The binder covers a helical surface on an antitoxin SocA-like Panacea domain-containing protein from Fusobacterium nucleatum, where aromatic and aliphatic side chains lie among polar and charged ones. It is a 77-residue minibinder that meets this surface mainly through its second and third helices. All structures and outcomes described here come from computed models of the complex, not from measurement.

Target sequence: MIYNIFKRSVKNMEKILNVAEYIFKEYYRISGEYIDEMKLQKLLYFSQRESLAILNKPMFSENFEGWKYGPVSREVRTYFTPKDGITTNTEDIKSENKYIINNIILEYGSLAS

Starting binder sequence: MDEEEVRRLLAEFRERVEQFDDGEAEAQRVARAFQRLIERRSRSGDFEALIRELRRQIRVMDLYFEAEGISPRRRRR

Structure prediction before any mutation:
Amino acid sequence: MIYNIFKRSVKNMEKILNVAEYIFKEYYRISGEYIDEMKLQKLLYFSQRESLAILNKPMFSENFEGWKYGPVSREVRTYFTPKDGITTNTEDIKSENKYIINNIILEYGSLAS
Amino acid sequence: MDEEEVRRLLAEFRERVEQFDDGEAEAQRVARAFQRLIERRSRSGDFEALIRELRRQIRVMDLYFEAEGISPRRRRR
């Protein structure tokens, strides 16, 4: 039953690389500074938690791995570069997810890692 | 006082939530979800935390309107 209720929202889930690229660009637009990978991974994690809290659904389906410096997506690590962001093709994300991510950037983005 | 500031900020937040265009229903739905969470937390009486949260939410909506090229409330900024 729950799976059927989320059927459309699961089909519209974001790819984590698209979310990561949005965070990279929007963080620069808001702060004037390039985000580093550790902070990017942290904001990705917080964005997923906020989506679950606010919308009762995940923003993306990809999992984080436990790592000694916190949760890490290997895919994001593979494609992320300083100053250029995600180095493979990405697509725009849905407006509801932009709203959530902007909230996360403003709350946590000025903090060191 | 802090309680009056919370009331004032909450009114400003509510007003902005209602000013999303029809084509932006998804973003408005998220804004309403944040509104419900703030109103639930207001029962705690921690007015300093509420003021910080409300100011952040107002800024999030204003940044969203700027990014979309929307200036729906020219009388208020």

Each candidate is made from the parent sequence, the best design up to that point, and is compared with it. Edits always refer to binder residues.

V30N/R56Y is a poorer predicted binder than the starting design. In the parent sequence, V30 on helix 2 packs against target L55, E96 and Y99. R56 on helix 3 lies along target L106 and E107, with a hydrogen bond to N103 and a salt bridge to E107. The candidate has no reliable pose, and either the polar asparagine or the bulky, uncharged tyrosine could be responsible.

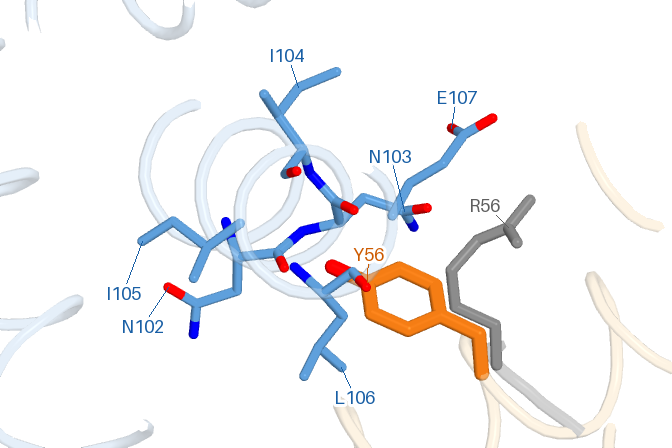
R56Y overlaid on the earlier pose near target N103, L106 and E107, with the old side chain gray, the new one orange and target residues blue. In every panel, a dashed line is a polar contact in that particular model; a bond that most other predictions lack is treated as absent in the text.

V60L also gives a poorer predicted binder. Binder V60, on helix 3, nestles among target Y99, N102, N103 and L106. Leucine is likewise hydrophobic but reaches farther, and the lack of a dependable pose suggests that this site has little room for it.

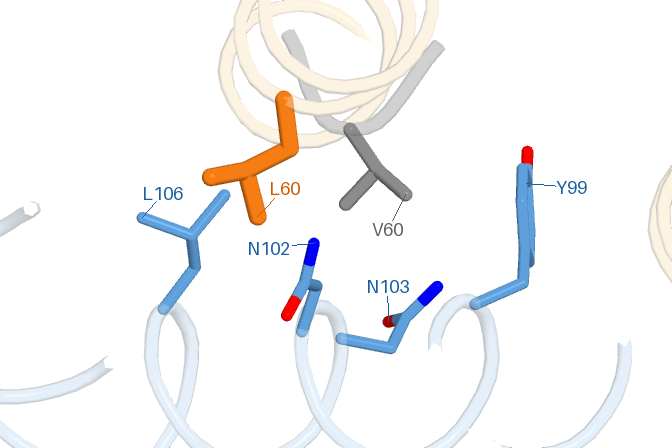
V60L overlaid on the earlier pose, with target Y99, N102, N103 and L106.

With Q57T/Y64R, both on helix 3, the design is a poorer predicted binder. Binder Q57 hydrogen-bonds to target N103, while Y64 only grazes target S95. Threonine may be too short to keep that bond, but the placement is uncertain and the two edits cannot be separated.

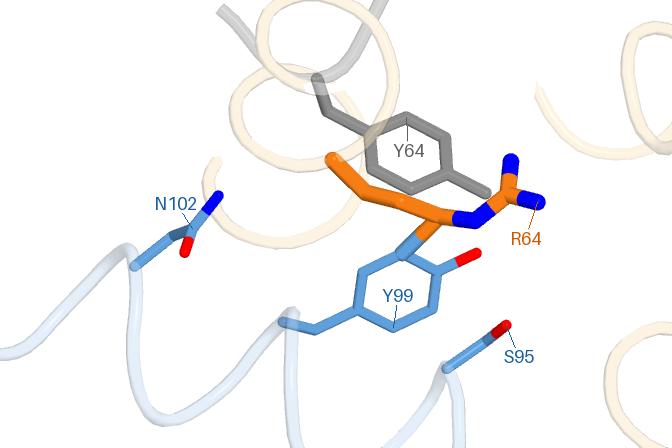
Y64R with target S95, Y99 and N102.

V30I makes a poorer predicted binder, although it adds only one carbon. The valine's packing on target L55, E96 and Y99 gives way to an unsettled pose. Hydrophobic character alone therefore seems insufficient here, and size probably matters too.

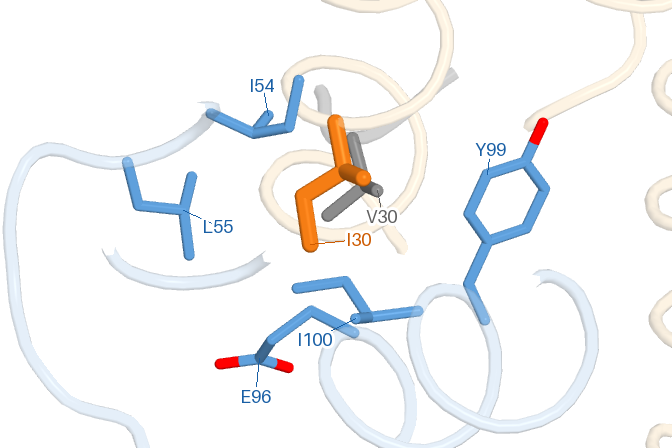
V30I with target I54, L55, E96, Y99 and I100.

R29K is about as good a predicted binder as the parent sequence and is not retained. Binder R29, on helix 2, forms a salt bridge with target E96. Lysine keeps the positive charge, but the model is too uncertain to show whether the bridge survives.

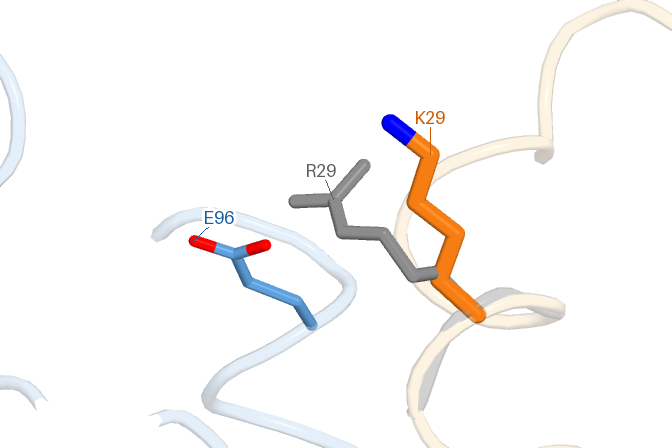
R29K with target E96.

R56A yields a poorer predicted binder. Alanine cannot supply the arginine's polar links to target N103 and E107 or its reach along L106, and no convincing pose emerges. Because the edit stands alone, it indicates that the long side chain contributes something, though not which contact matters most.

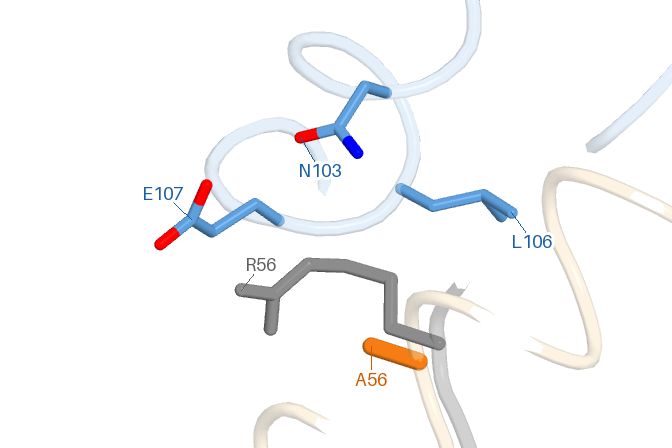
R56A with target N103, L106 and E107.

The A31N candidate is a poorer predicted binder. Binder A31, on helix 2, rests its methyl group against target Y99. A larger, polar amide plausibly suits that close contact badly, although the resulting pose is not trustworthy.

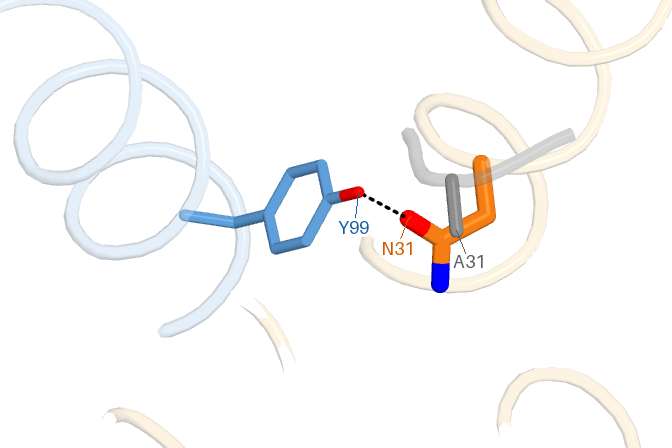
A31N with target Y99.

A31S is a poorer predicted binder as well, again without a well-defined pose. Serine is only a little larger than alanine, so bulk is unlikely to be the whole explanation. Both replacements put a polar group beside target Y99, and both favor helix formation less than alanine does.

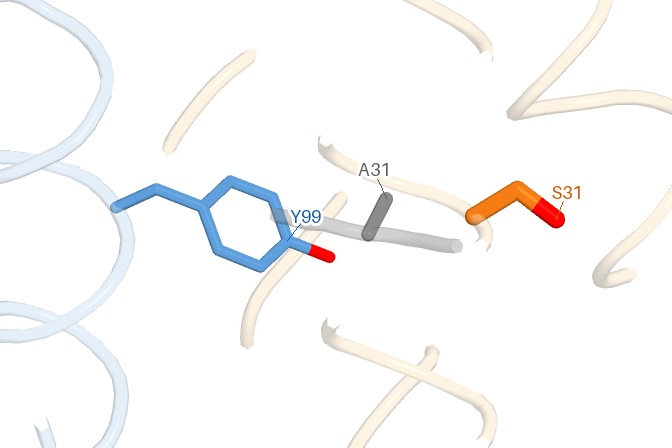
A31S overlaid on the earlier pose, with target Y99.

Combining the helix 3 edits R56N/A67Y produces a poorer predicted binder. Asparagine shortens the side chain that spans target N103, L106 and E107, while tyrosine adds bulk where A67 only brushes target R29. The outcome agrees with R56A, but with two edits and no secure pose, the cause remains open.

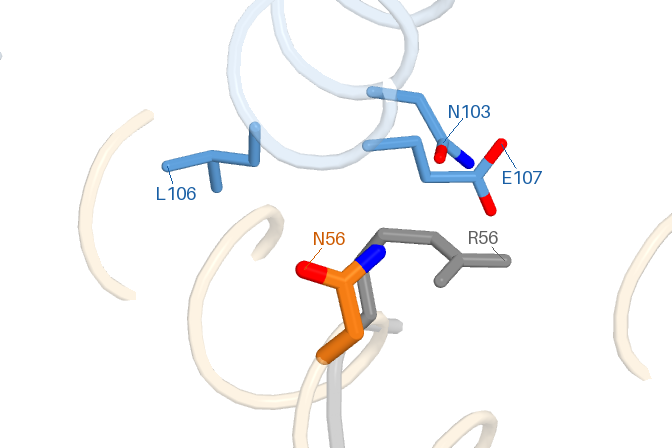
R56N with target N103, L106 and E107.

A27V is a far better predicted binder and becomes the parent sequence. On helix 2, the original alanine packs only against target S95, whereas valine also reaches E96 and Y99. Its branched side chain probably fills space left empty beside the tyrosine. The gain comes even though binder R56 loses its salt bridge to target E107, suggesting that this bridge is dispensable.

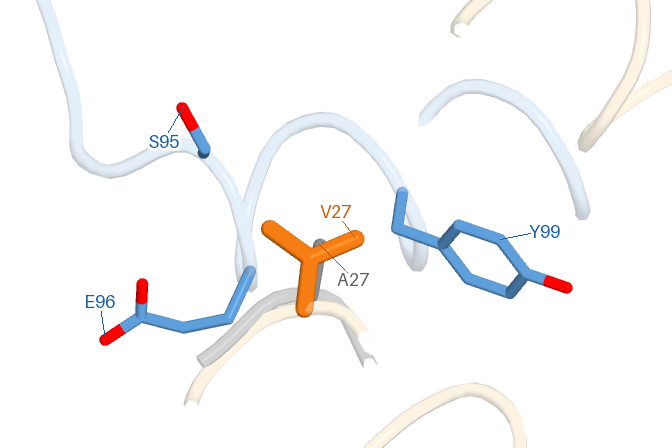
A27V with target S95, E96 and Y99.

Against this new parent sequence, E26Y/R56K is a poorer predicted binder. Tyrosine keeps binder position 26, on helix 2, packed against target E96 and removes the nearby like charge. Lysine retains the packing on target L106 and E107 and restores the hydrogen bond to N103 and the salt bridge to E107. Elsewhere, binder Y64 gains contact with target S95, and binder E68 pairs with target K98. These changes look favorable, so the contacts do not explain the outcome.

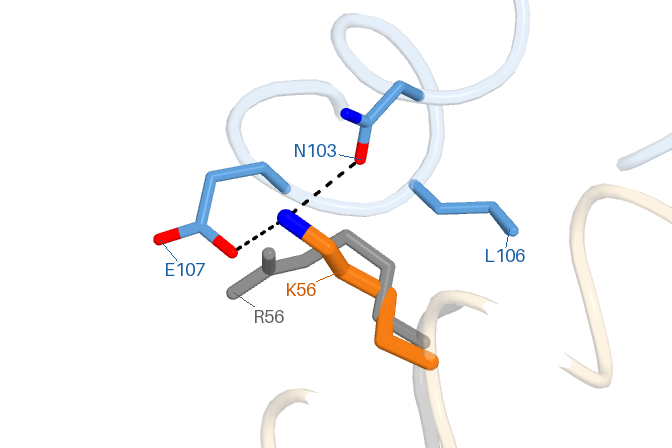
R56K with target N103, L106 and E107.

V27R/V30F gives a far poorer predicted binder. In the parent sequence, both valines pack on target E96 and Y99, with V27 also touching S95 and V30 touching L55 and I100. Two much larger side chains probably crowd this patch, and the model finds no credible pose, though neither edit can be singled out.

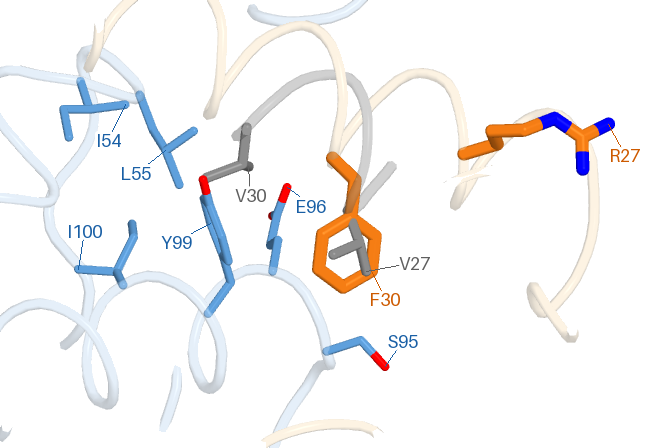
V27R and V30F with target I54, L55, S95, E96, Y99 and I100.

V30E alone is also a far poorer predicted binder, and its pose is unresolved. Glutamate would bring a negative charge against target L55, Y99 and I100, close to the acidic E96. Together with the other edits at this position, the result suggests a need for a side chain that is both compact and nonpolar.

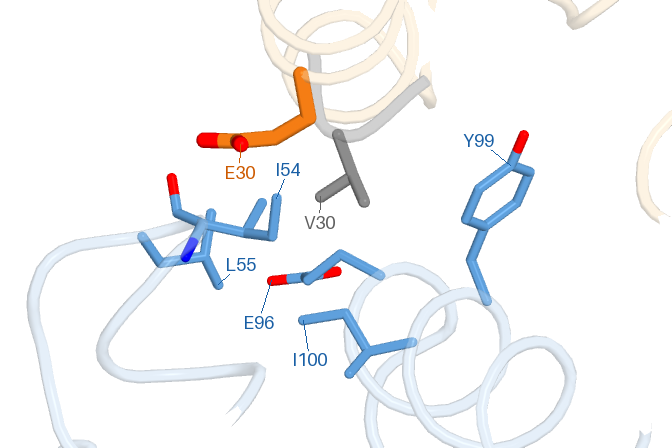
V30E overlaid on the earlier pose, with target I54, L55, E96, Y99 and I100.

R76N leaves predicted binding essentially unchanged and is set aside. The position lies in the binder's C-terminal tail, where neither arginine nor asparagine makes a lasting contact with the target.

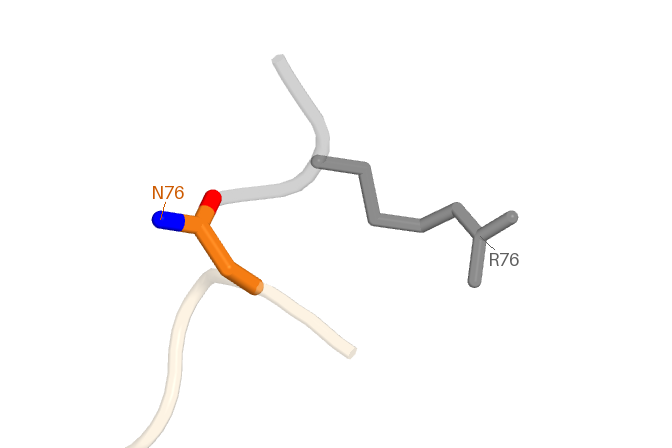
R76N with the old binder overlaid on the new pose and no target residue close enough to draw.

F34Y makes a far better predicted binder and joins A27V in the parent sequence. The ring on helix 2 keeps its packing against target E50, I54, Y99 and N103, and the tyrosine adds a hydrogen bond to E50. The likely advantage is that the hydroxyl finds a polar partner without sacrificing the aromatic fit.

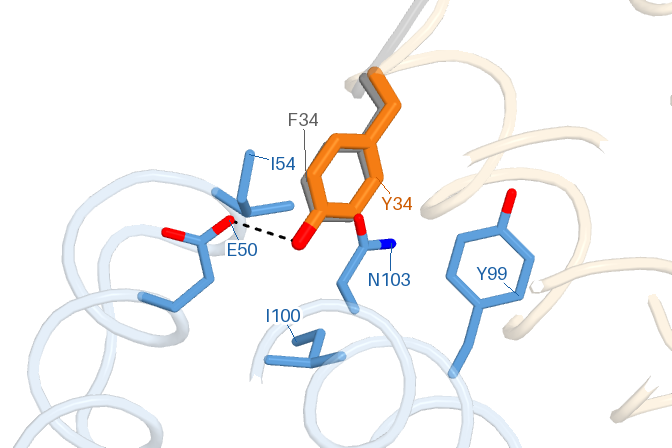
F34Y with target E50, I54, Y99, I100 and N103.

The helix 3 pair Q57E/M61A is a better predicted binder, and both edits are carried forward. Binder Q57 hydrogen-bonds to target Y99 and N103 in the parent sequence, and glutamate keeps only the bond to N103. Alanine gives up most of the methionine's packing on Y99, while binder Y64 now packs against that ring. This rearrangement may account for the gain, but neither edit is tested alone.

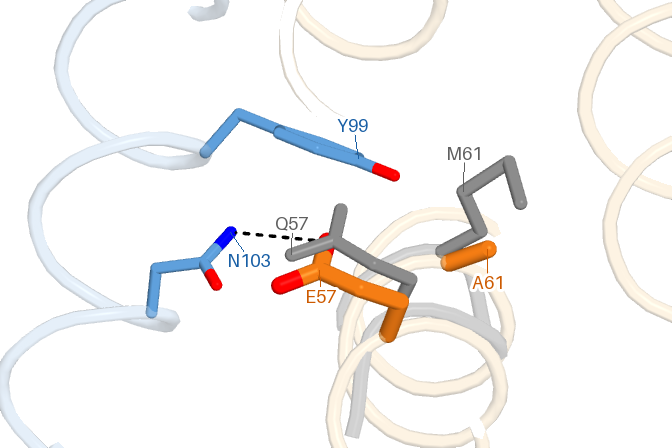
Q57E and M61A with target Y99 and N103.

G23D results in a far poorer predicted binder. Neither residue at this binder loop position contacts the target consistently, yet the distant salt bridge between binder E66 and target R29 disappears. Direct contacts do not explain the loss. Glycine may permit a backbone turn that helps position helix 2.

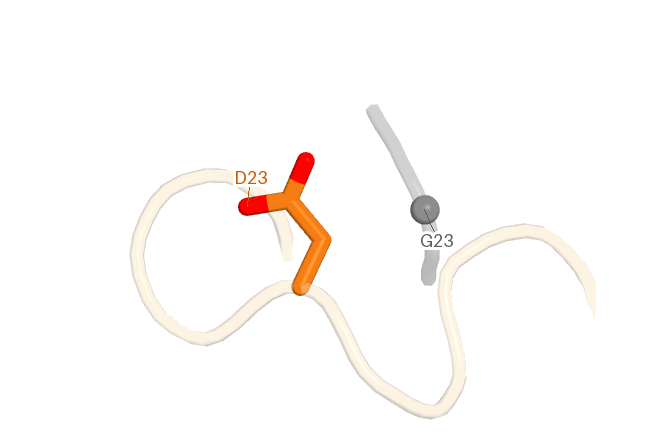
G23D with the old binder overlaid on the new pose and no target residue close enough to draw.

A67R is a comparable predicted binder, so the parent sequence stands. Where alanine scarcely meets target R29, arginine packs against it and forms a salt bridge with target E26. It also places like charges together, and binder E66 loses its bridge to target R29. The gains and losses appear to cancel.

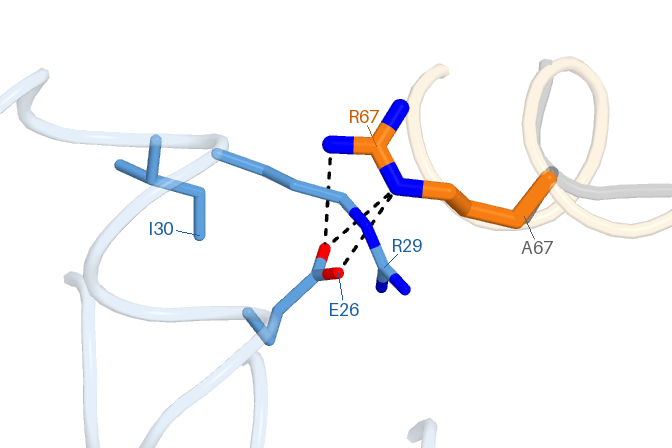
A67R with target E26, R29 and I30.

L63I is neither a better nor a poorer predicted binder and is not kept. Both side chains on helix 3 pack against target I30. Isoleucine adds contact with target L106 and a backbone hydrogen bond to target R29, but these bring no clear predicted benefit.

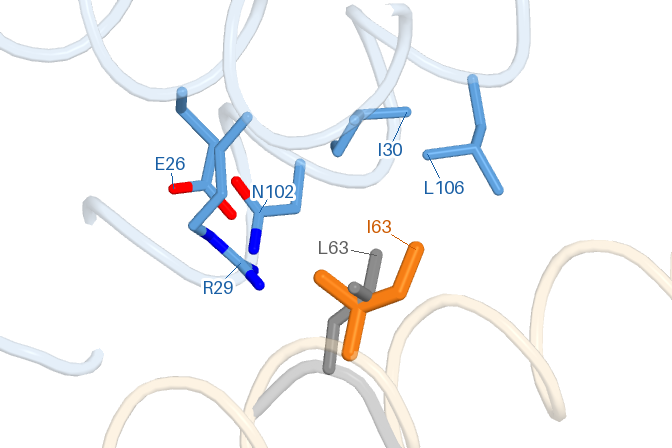
L63I with target E26, R29, I30, N102 and L106.

The best design overall carries A27V/F34Y/Q57E/M61A. It is a far better predicted binder than the starting design, and its interface is modelled with confidence.

Final binder sequence: MDEEEVRRLLAEFRERVEQFDDGEAEVQRVARAYQRLIERRSRSGDFEALIRELRREIRVADLYFEAEGISPRRRRR

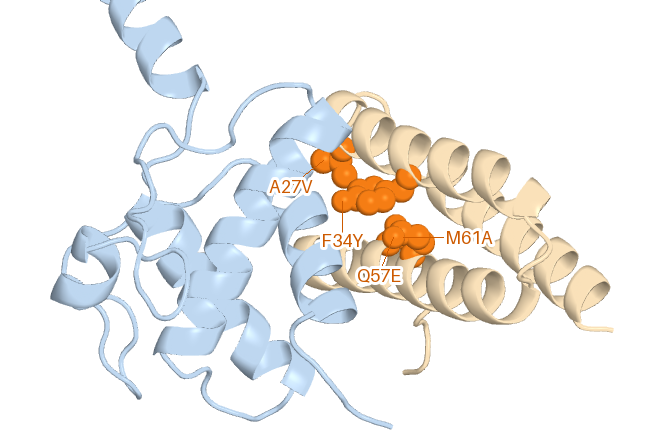
The whole final complex, with the target pale blue, the binder pale orange and side chains that differ from the start shown as orange spheres.

The predictions favor a binder that fits closely around target Y99, which is contacted by binder V27, V30, A31, Y34, V60 and Y64. Positions 27, 30 and 60 suit valine, position 31 suits alanine, and position 34 suits a tyrosine that both packs and hydrogen-bonds to target E50. Glutamate at binder 57, bonded to target N103, is favored together with alanine at 61. Around this center, binder R56 and R59 lie along target L106, leucine or isoleucine at binder 63 covers target I30, and binder E66 pairs with target R29.

The models argue against larger side chains at binder positions 30 and 60, polar or charged ones at 30 and 31, truncation of R56, and aspartate in place of the loop glycine at 23. Extra salt bridges at the rim bring no predicted gain in the candidates that form them. The largest predicted gains come from small additions to side chains already at the interface, which extend packing beside target Y99 and supply a hydrogen bond to target E50.